The target is a DUF7344 domain-containing protein from Halobacteriales.

Target sequence: MVESNTRSPQDHPADSTRAPGDEVFSVLADRQRRQILRYLHGSDPPEGIESIADAIEDRHDAPPRRELRIALHHKHLPKLDAAGLVEYAAGDSRVVDADGIESVESHLDTAEDLGGF

Starting binder sequence: SEERRRERIAYLKRLIRELKERILELTGDEGAREFVERLYEAVEERDDISEEKVEDAFSLFEAILAAAQ

This is the structural model for those sequences.
């Protein structure tokens, strides 16, 4: 059995400060998800899905409100949760923690500075 | 000096191109690939990019590569 310096996944399964994985780039690649991250980073959770939708619906190329709500609940917030950037309580439709966004704050800043795409 | 700064910027842009190529070899995620390509284009097209901004871009490409491995 090979043992490395990497930490065992089971030590802290809920730890949102884990090293970024491949999913972080999938998360950062979407302009709408970057807008969601920026809003949540400046917010004070818990944040309901309607507050998040309010914050981003007037942004560039946002879908209609109903479609935005569906995408937030079924796609965006689960992806952010899976990447360890937020803790999304799907049963309550609320982000209950967003401290993990700090781990990509400089990356988010850099992407916005380079071009906002 | 001005010359030293320009040389460092040019050097970092070359390293960023190499990191981009390695990342594209490793990731199959279409969104991540498009993100990396657009980041590279933004860096390469900026003739007046500051040393600080190109260093920030380099750090971002390093993080992307680390996560793709």
């Amino acid at each position: 059995m090979v043992e490395s310096n990497t930490r065992s996944p089971q030590d802290h399964p809920a730890d949102s400060t884990r090293a970024p994985g491949d999913e972080v780039f999938s998360v950062l690649a979407d302009r709408q998800r970057r807008q969601i991250l920026r809003y949540l980073h400046g917010s004070d959770p818990p944040e309901g899905i309607e507050s998040i939708a309010d914050a981003i619906e007037d942004r560039h190329d946002a879908p209609p409100r109903r479609e935005l709500r569906i995408a937030l609940h079924h796609k965006h917030l689960p992806k952010l949760d899976a990447a360890g950037l937020v803790e999304y309580a799907a049963g309550d439709s609320r982000v209950v923690d967003a401290d993990g966004i700090e781990s990509v704050e400089s990356h988010l800043d850099t992407a916005e500075d380079l071009g906002g795409f | 000096s001005e010359e030293r700064r320009r040389e460092r910027i040019a050097y970092l842009k070359r390293l960023i191109r190499e990191l981009k190529e390695r990342i594209l070899e490793l990731t199959g995620d279409e969104g991540a690939r498009e993100f990396v390509e657009r980041l590279y284009e933004a860096v390469e097209e900026r003739d007046d990019i500051s040393e600080e901004k190109v260093e920030d871009a380099f750090s971002l490409f390093e993080a992307i590569l680390a996560a793709a491995q």

All structures and binding changes described here are computed predictions, not measurements.

## Design 1: Phe35→Asp

Phe35, on the binder's second helix, rests against target Leu28, Ala29, Ala111 and Phe117. In this model, replacing it with aspartate appears to leave the binder far worse at binding the target. No reliable bound arrangement emerges, probably because a small, charged side chain cannot stand in for a ring among these nonpolar groups. The starting binder remains the current lead.

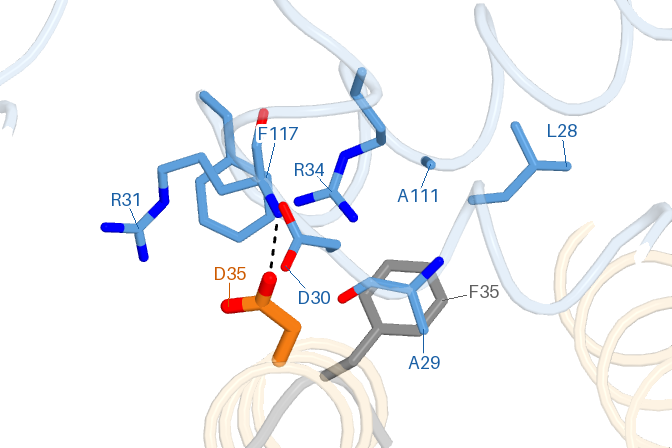
Phe35→Asp, with the old side chain in gray, the new one in orange, and target residues including Leu28, Ala29, Ala111 and Phe117 in blue. Only one of the repeated predictions is pictured each time, with dashes for its possible hydrogen bonds; the discussion ignores those that don't recur across predictions.

## Design 2: Arg38→Asn

One turn along the helix, binder Arg38 lies against target Phe117. The Arg38→Asn variant gains a great deal of predicted affinity and becomes the current lead. Asn38 still touches Phe117, binder Ala42 joins it there, and binder Phe35 reaches target Phe25, although binder Lys53 loses its salt bridge to target Asp113. The shorter side chain may let the helix settle more snugly against the target's rings.

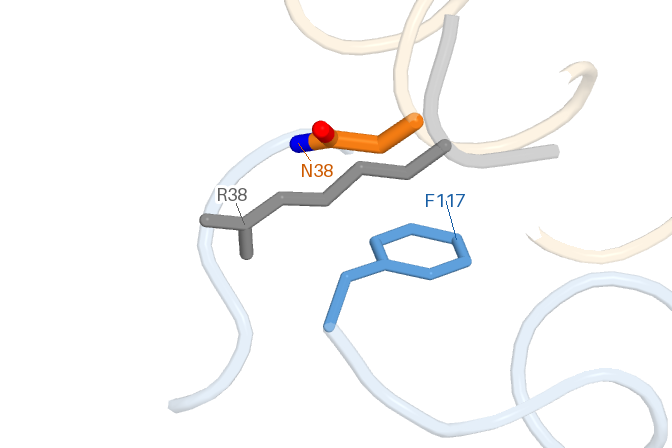
Arg38→Asn beside target Phe117.

## Design 3: Asn38→Glu

Glutamate replaces the binder's new Asn38, which touches target Phe117. The predicted binding outlook is strongly negative. Glu38 finds no lasting partner, and binder Phe35, Leu39 and Ala42 all lose Phe117, while binder Arg46 gains a salt bridge to target Asp113. A carboxylate's need for water plausibly disrupts the packing around that ring.

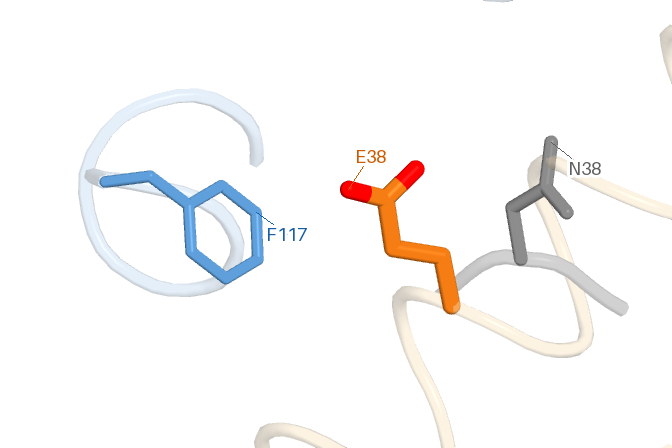
Asn38→Glu with target Phe117.

## Design 4: Ala63→Met

Ala63, on the binder's third helix, only grazes target Phe25 and His107. In the model, methionine here appears to make binding much weaker. Met63 reaches target Val24 and His107, and the second helix gains contacts, but binder Leu60 leaves target Phe25 and binder Asp29 loses its hydrogen bond to target Ser26. The extra bulk seems to shift the binder into a poorer fit.

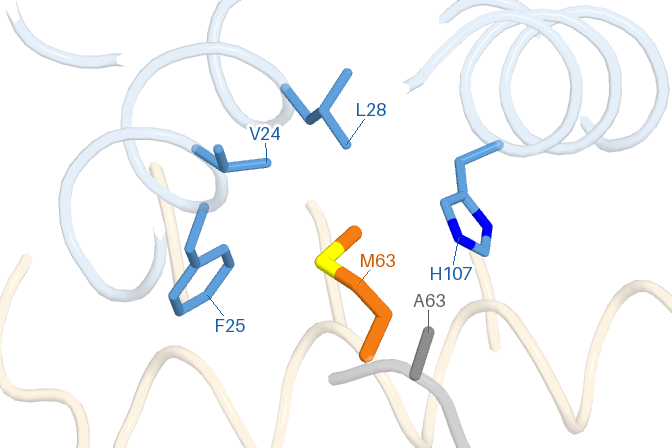
Ala63→Met among target Val24, Phe25, Leu28 and His107.

## Design 5: Ala63→Ser

The same binder alanine, at the fringe of target Phe25 and His107, becomes serine. This variant roughly keeps its predicted affinity and is not carried forward. Ser63 is apparently small enough to fit, and it hydrogen bonds to His107. That bond may merely repay the cost of taking both groups away from water.

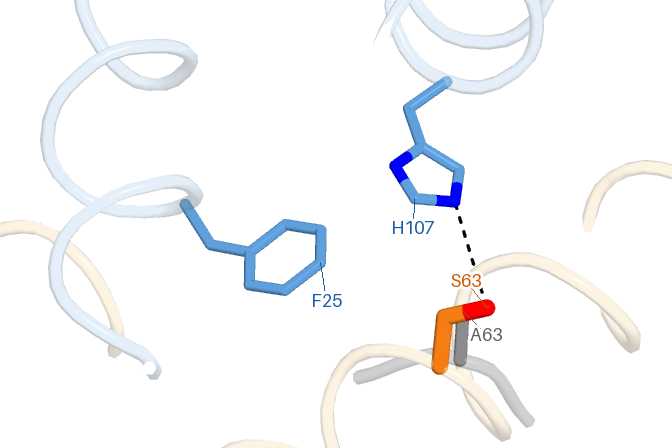
Ala63→Ser near target Phe25 and His107.

## Design 6: Phe35→Ser

Serine replaces binder Phe35, which in the current lead contacts target Phe25, Leu28, Ala29, Ala111 and Phe117. The computed outlook for binding is very poor, and the binder has no well-defined position on the target. Serine is uncharged, so losing the large hydrophobic ring seems sufficient to do the damage seen with aspartate.

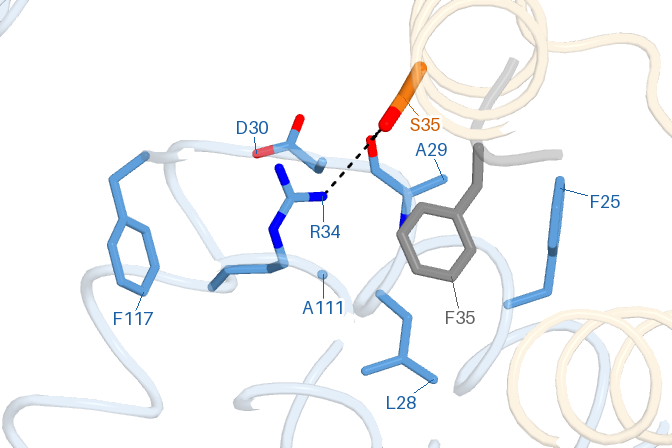
Phe35→Ser with target Phe25, Leu28, Ala29, Ala111 and Phe117.

## Design 7: Arg46→Val/Ala67→Leu

Arg46, in a binder loop, hydrogen bonds to the backbone of target Asp113, while Ala67 on the third helix meets target Gly21, Asp22 and Phe25. Arg46→Val/Ala67→Leu appears to leave the modelled binder far worse at binding, with no trustworthy complex to inspect. Valine's side chain cannot make the hydrogen bond, and leucine might fit awkwardly, but their effects cannot be separated.

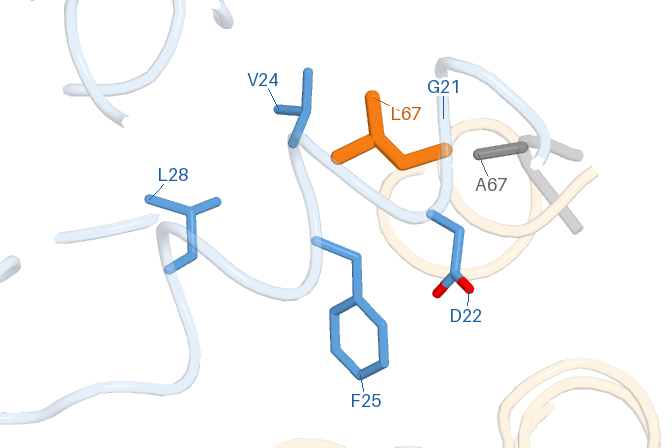
Ala67→Leu with target Gly21, Asp22 and Phe25.

## Design 8: Thr27→Arg/Arg46→Thr

Both replacements fall in binder loops, where Thr27 brushes target Asp22 and Arg46 holds the backbone of target Asp113. The variant loses much of its predicted affinity, and its placement becomes uncertain. Removal of Arg46 is common to this design and the previous one, which suggests that it matters, although neither tests it alone.

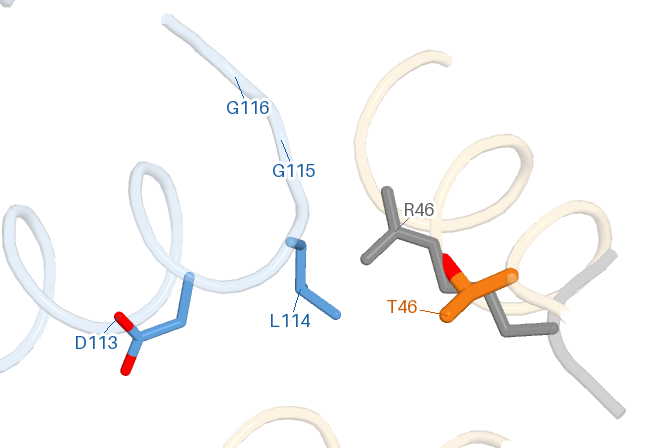
Arg46→Thr with target Asp113, Leu114, Gly115 and Gly116.

## Design 9: Phe35→Val/Ala57→Arg

This pair alters binder Phe35, set between target Phe25 and Phe117, and third-helix Ala57, which lightly touches target Thr110 and Leu114. The predicted binding outlook is sharply negative, and no convincing complex forms. Valine is hydrophobic but probably too short to span the ring's site. A bulky arginine at binder position 57 could also contribute.

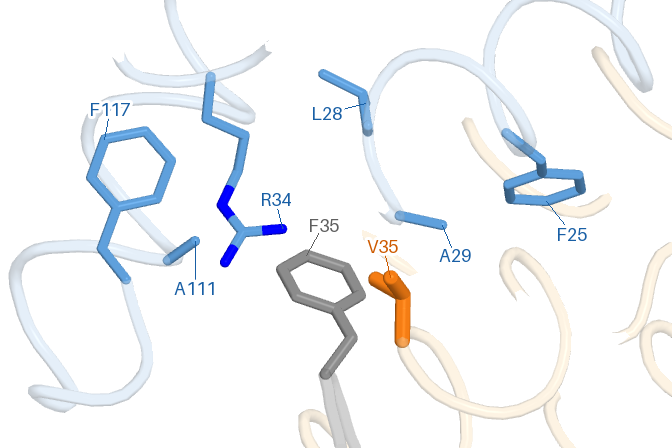
Phe35→Val with target Phe25, Leu28, Ala29, Ala111 and Phe117.

## Design 10: Thr27→Lys/Phe35→Tyr

Binder Thr27, just within reach of target Asp22, becomes lysine, and Phe35, in the target's nonpolar patch, becomes tyrosine. In this model, the pair appears to weaken binding greatly, leaving the bound geometry unresolved. Tyrosine keeps the ring, but its hydroxyl may lack room or a polar partner. An effect of the lysine cannot be excluded.

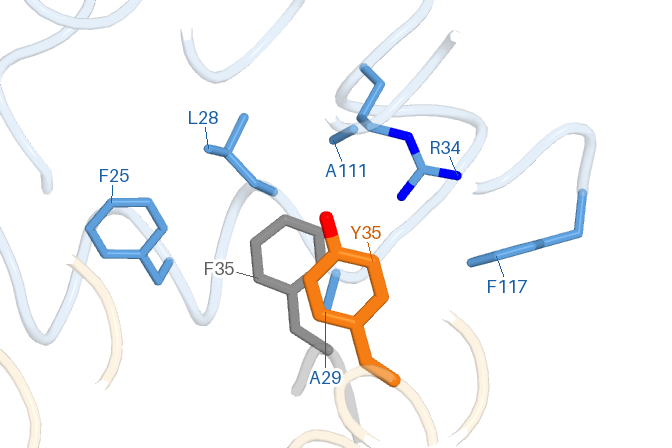
Phe35→Tyr with target Phe25, Leu28, Ala29, Ala111 and Phe117.

## Design 11: Leu60→His/Ile64→Lys

On the binder's third helix, Leu60 contacts target Phe25, His107 and Thr110, and Ile64 also leans on Phe25. The Leu60→His/Ile64→Lys variant suffers a large loss of computed affinity and cannot be placed reliably. Together, the polar replacements probably remove the hydrophobic surface that covers the target's ring.

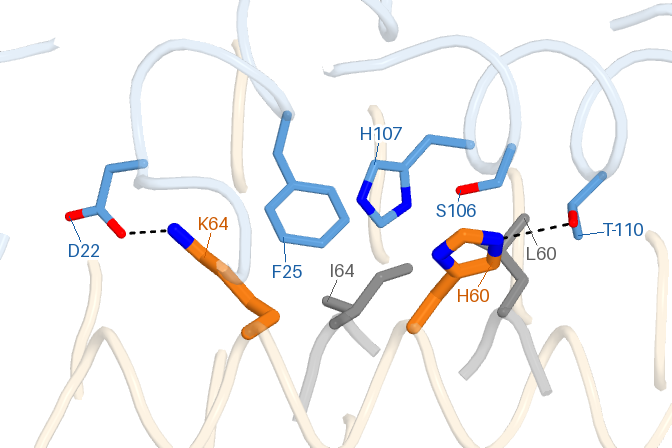
Leu60→His/Ile64→Lys with target Phe25, His107 and Thr110.

## Design 12: Asp29→Pro

Proline replaces Asp29, a binder loop residue that hydrogen bonds to target Ser26. The outlook for binding is predicted to be much worse. Pro29 makes no persistent contact. Binder Ala32 gains target Phe25 as Phe35 loses it, and binder Asn38 and Leu39 part from target Phe117. Removing the hydrogen bond and stiffening the loop may misalign the helix that follows.

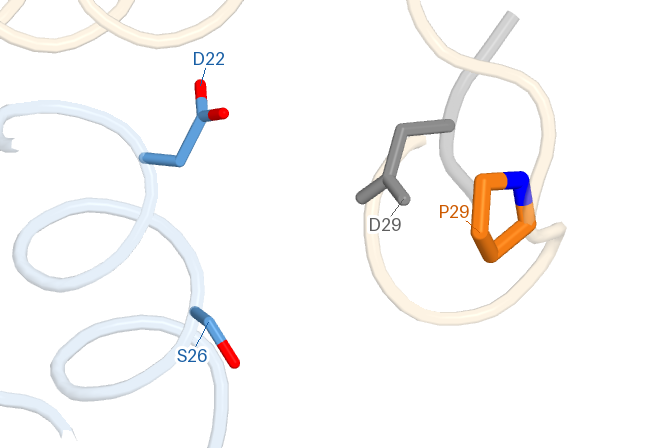
Asp29→Pro near target Asp22 and Ser26.

## Design 13: Ala67→Lys

Binder Ala67 sits against target Gly21, Asp22 and Phe25. In this model, lysine appears to leave the binder no better or worse at binding, so the current lead stands. Lys67 keeps Gly21 and Phe25 but forms no salt bridge with Asp22, which now lies near the like charge of binder Asp29. So close to the chain's end, lysine can probably pack with its stem and leave its charge in water.

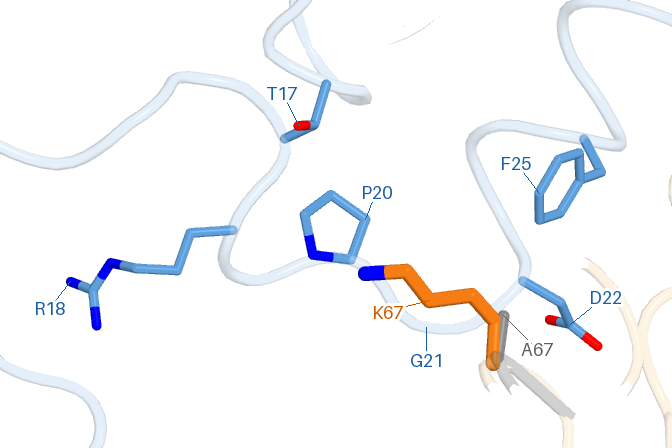
Ala67→Lys with target Pro20, Gly21, Asp22 and Phe25.

## Design 14: Ala32→Val/Asp56→Arg

Ala32, on the binder's second helix, skims target Asp22 and Ser26, and Asp56, on the third, contacts target Thr110. The Ala32→Val/Asp56→Arg variant gains predicted affinity and becomes the current lead. Val32 fits against target Asp22, Phe25 and Ser26, while Arg56 keeps Thr110 and adds a salt bridge to target Asp113. Fuller packing, better charge matching or both could account for the gain.

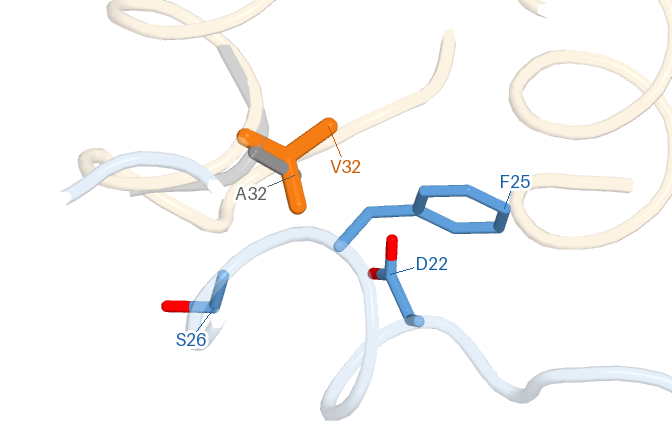
Ala32→Val beside target Asp22, Phe25 and Ser26.

## Design 15: Glu45→Arg

Arginine replaces Glu45, which ends the binder's second helix and has no regular partner on the target. The computed binding outlook is neutral, and the replacement is not kept. Arg45 hydrogen bonds to the backbone of target Gly115, but such a peripheral bond may barely offset the cost of restraining a flexible side chain.

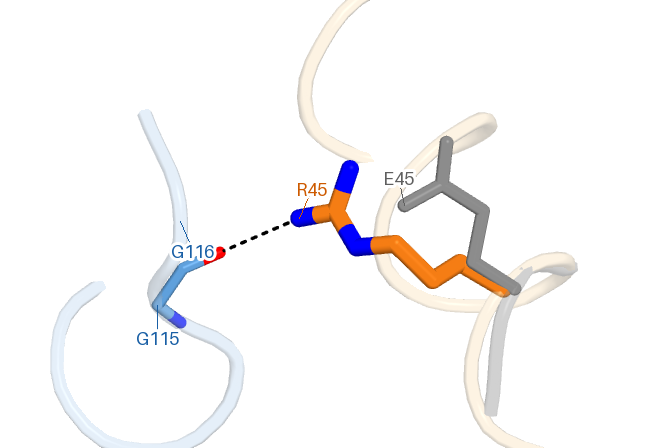
Glu45→Arg near target Gly115 and Gly116, with the old binder superimposed on the new pose.

## Design 16: Phe35→Ala/Ala67→Phe

This design takes the ring from binder position 35, among target Phe25, Leu28, Ala29, Ala111 and Phe117, and adds one at position 67, beside target Gly21 and Phe25. The modelled binder appears far worse at binding and has no dependable placement. The earlier single replacements make the loss of Phe35 the likely cause, and a ring elsewhere does not rescue it.

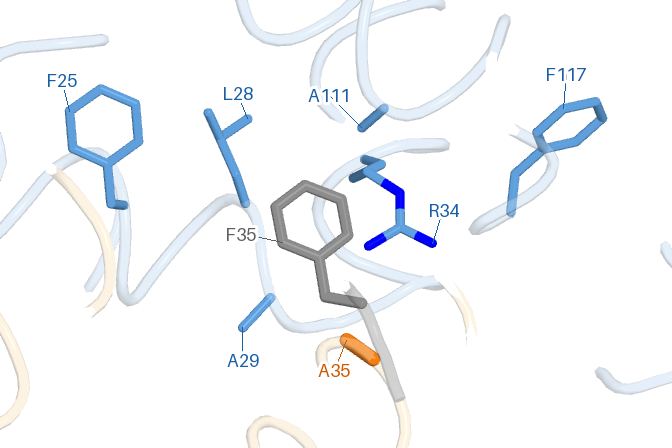
Phe35→Ala with target Phe25, Leu28, Ala29, Ala111 and Phe117.

## Design 17: Lys53→His

Lys53, on the binder's third helix, lies along target Leu114. The Lys53→His variant is predicted to keep about the same affinity, and the current lead is unchanged. His53 only brushes target Asp113, while binder Arg56 gains a hydrogen bond to the backbone of target Asp109. The lysine's contact seems either minor or easily compensated.

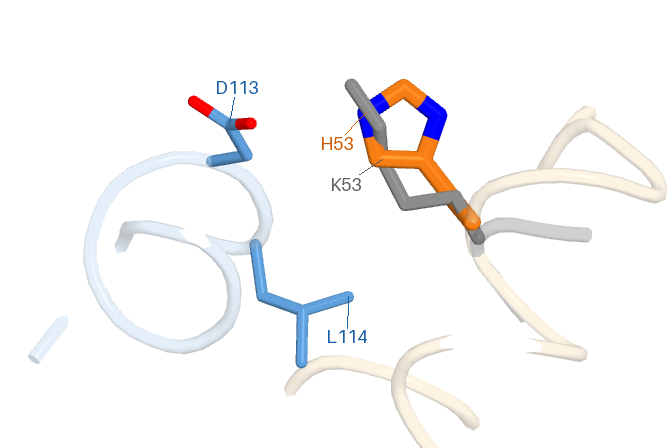
Lys53→His near target Asp113 and Leu114.

## Design 18: Ile64→Glu

Binder Ile64, which covers part of target Phe25, becomes glutamate. The predicted binding outlook is strongly negative. Glu64 still touches Phe25 and hydrogen bonds to the backbone of target Val24 and Phe25. However, binder Asp29, Phe35 and Arg56 lose their respective links to target Ser26, Ala111 and Asp113. Accommodating a charge here probably distorts the interface, despite new packing by binder Val36 and Leu39.

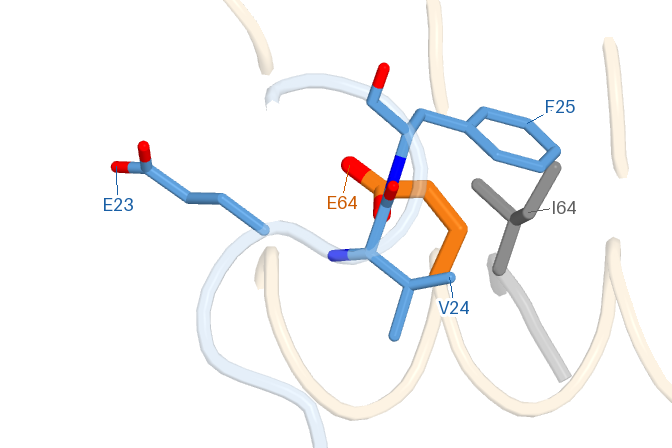
Ile64→Glu with target Glu23, Val24 and Phe25.

## Design 19: Asn38→Tyr/Lys53→Glu

Binder Asn38 touches target Phe117, and binder Lys53 touches target Leu114. The Asn38→Tyr/Lys53→Glu variant loses a great deal of predicted affinity and is set aside. Tyr38 only grazes target Arg34 and Gly115, Glu53 has no stable partner, and binder Phe35 and Leu39 lose Phe117. Tyrosine may crowd that ring out, though glutamate near the acidic target Asp113 could also hurt.

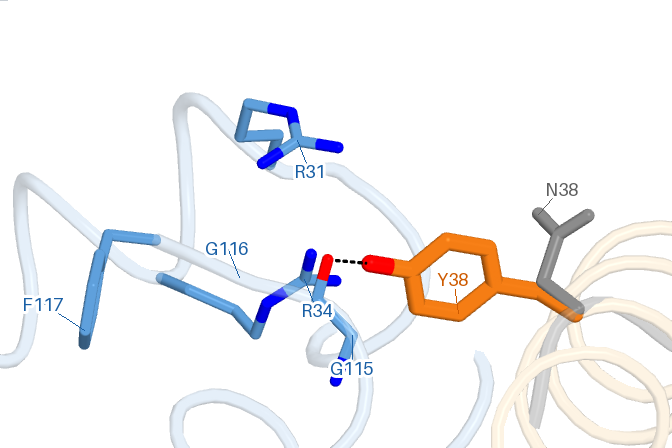
Asn38→Tyr with target Arg34, Gly115 and Phe117.

## What the predictions favor

The best design overall carries Ala32→Val/Arg38→Asn/Asp56→Arg and is predicted to bind far better than the starting binder, through a confidently modelled interface.

Final binder sequence: SEERRRERIAYLKRLIRELKERILELTGDEGVREFVENLYEAVEERDDISEEKVERAFSLFEAILAAAQ

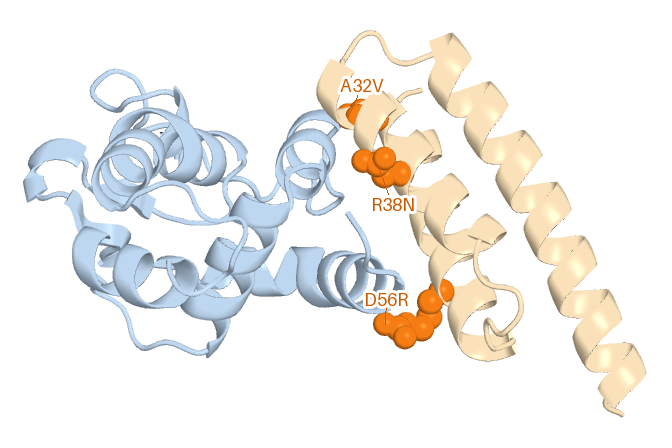
The final complex, with the target in pale blue, the binder in pale orange, and side chains that differ from the start as orange spheres.

The predictions favor a hydrophobic binder face built around two target rings, Phe25 and Phe117. Binder Phe35 bridges them, and every design that replaces it fares much worse. Binder Leu60 and Ile64 cover Phe25 with help from Val32 and Ala67, Leu39 and Ala42 cover Phe117, and Val43 meets target Leu114. Beside Phe117, compact, neutral asparagine is the best residue tried at binder position 38.

Around this core, the favored design has polar links from binder Asp29 to target Ser26, and from binder Arg46 and Arg56 to the backbone and side chain, respectively, of target Asp113. The evidence for both arginines, as for Val32, comes from paired replacements. Binder positions 45, 53 and 67 each tolerate the single replacement tried, without benefit.

The predictions argue against acidic residues at binder positions 35, 38 and 64, proline at 29, and bulk at 63, where alanine or serine fits. They favor keeping the nonpolar packing on both target rings intact over adding hydrogen bonds at its expense.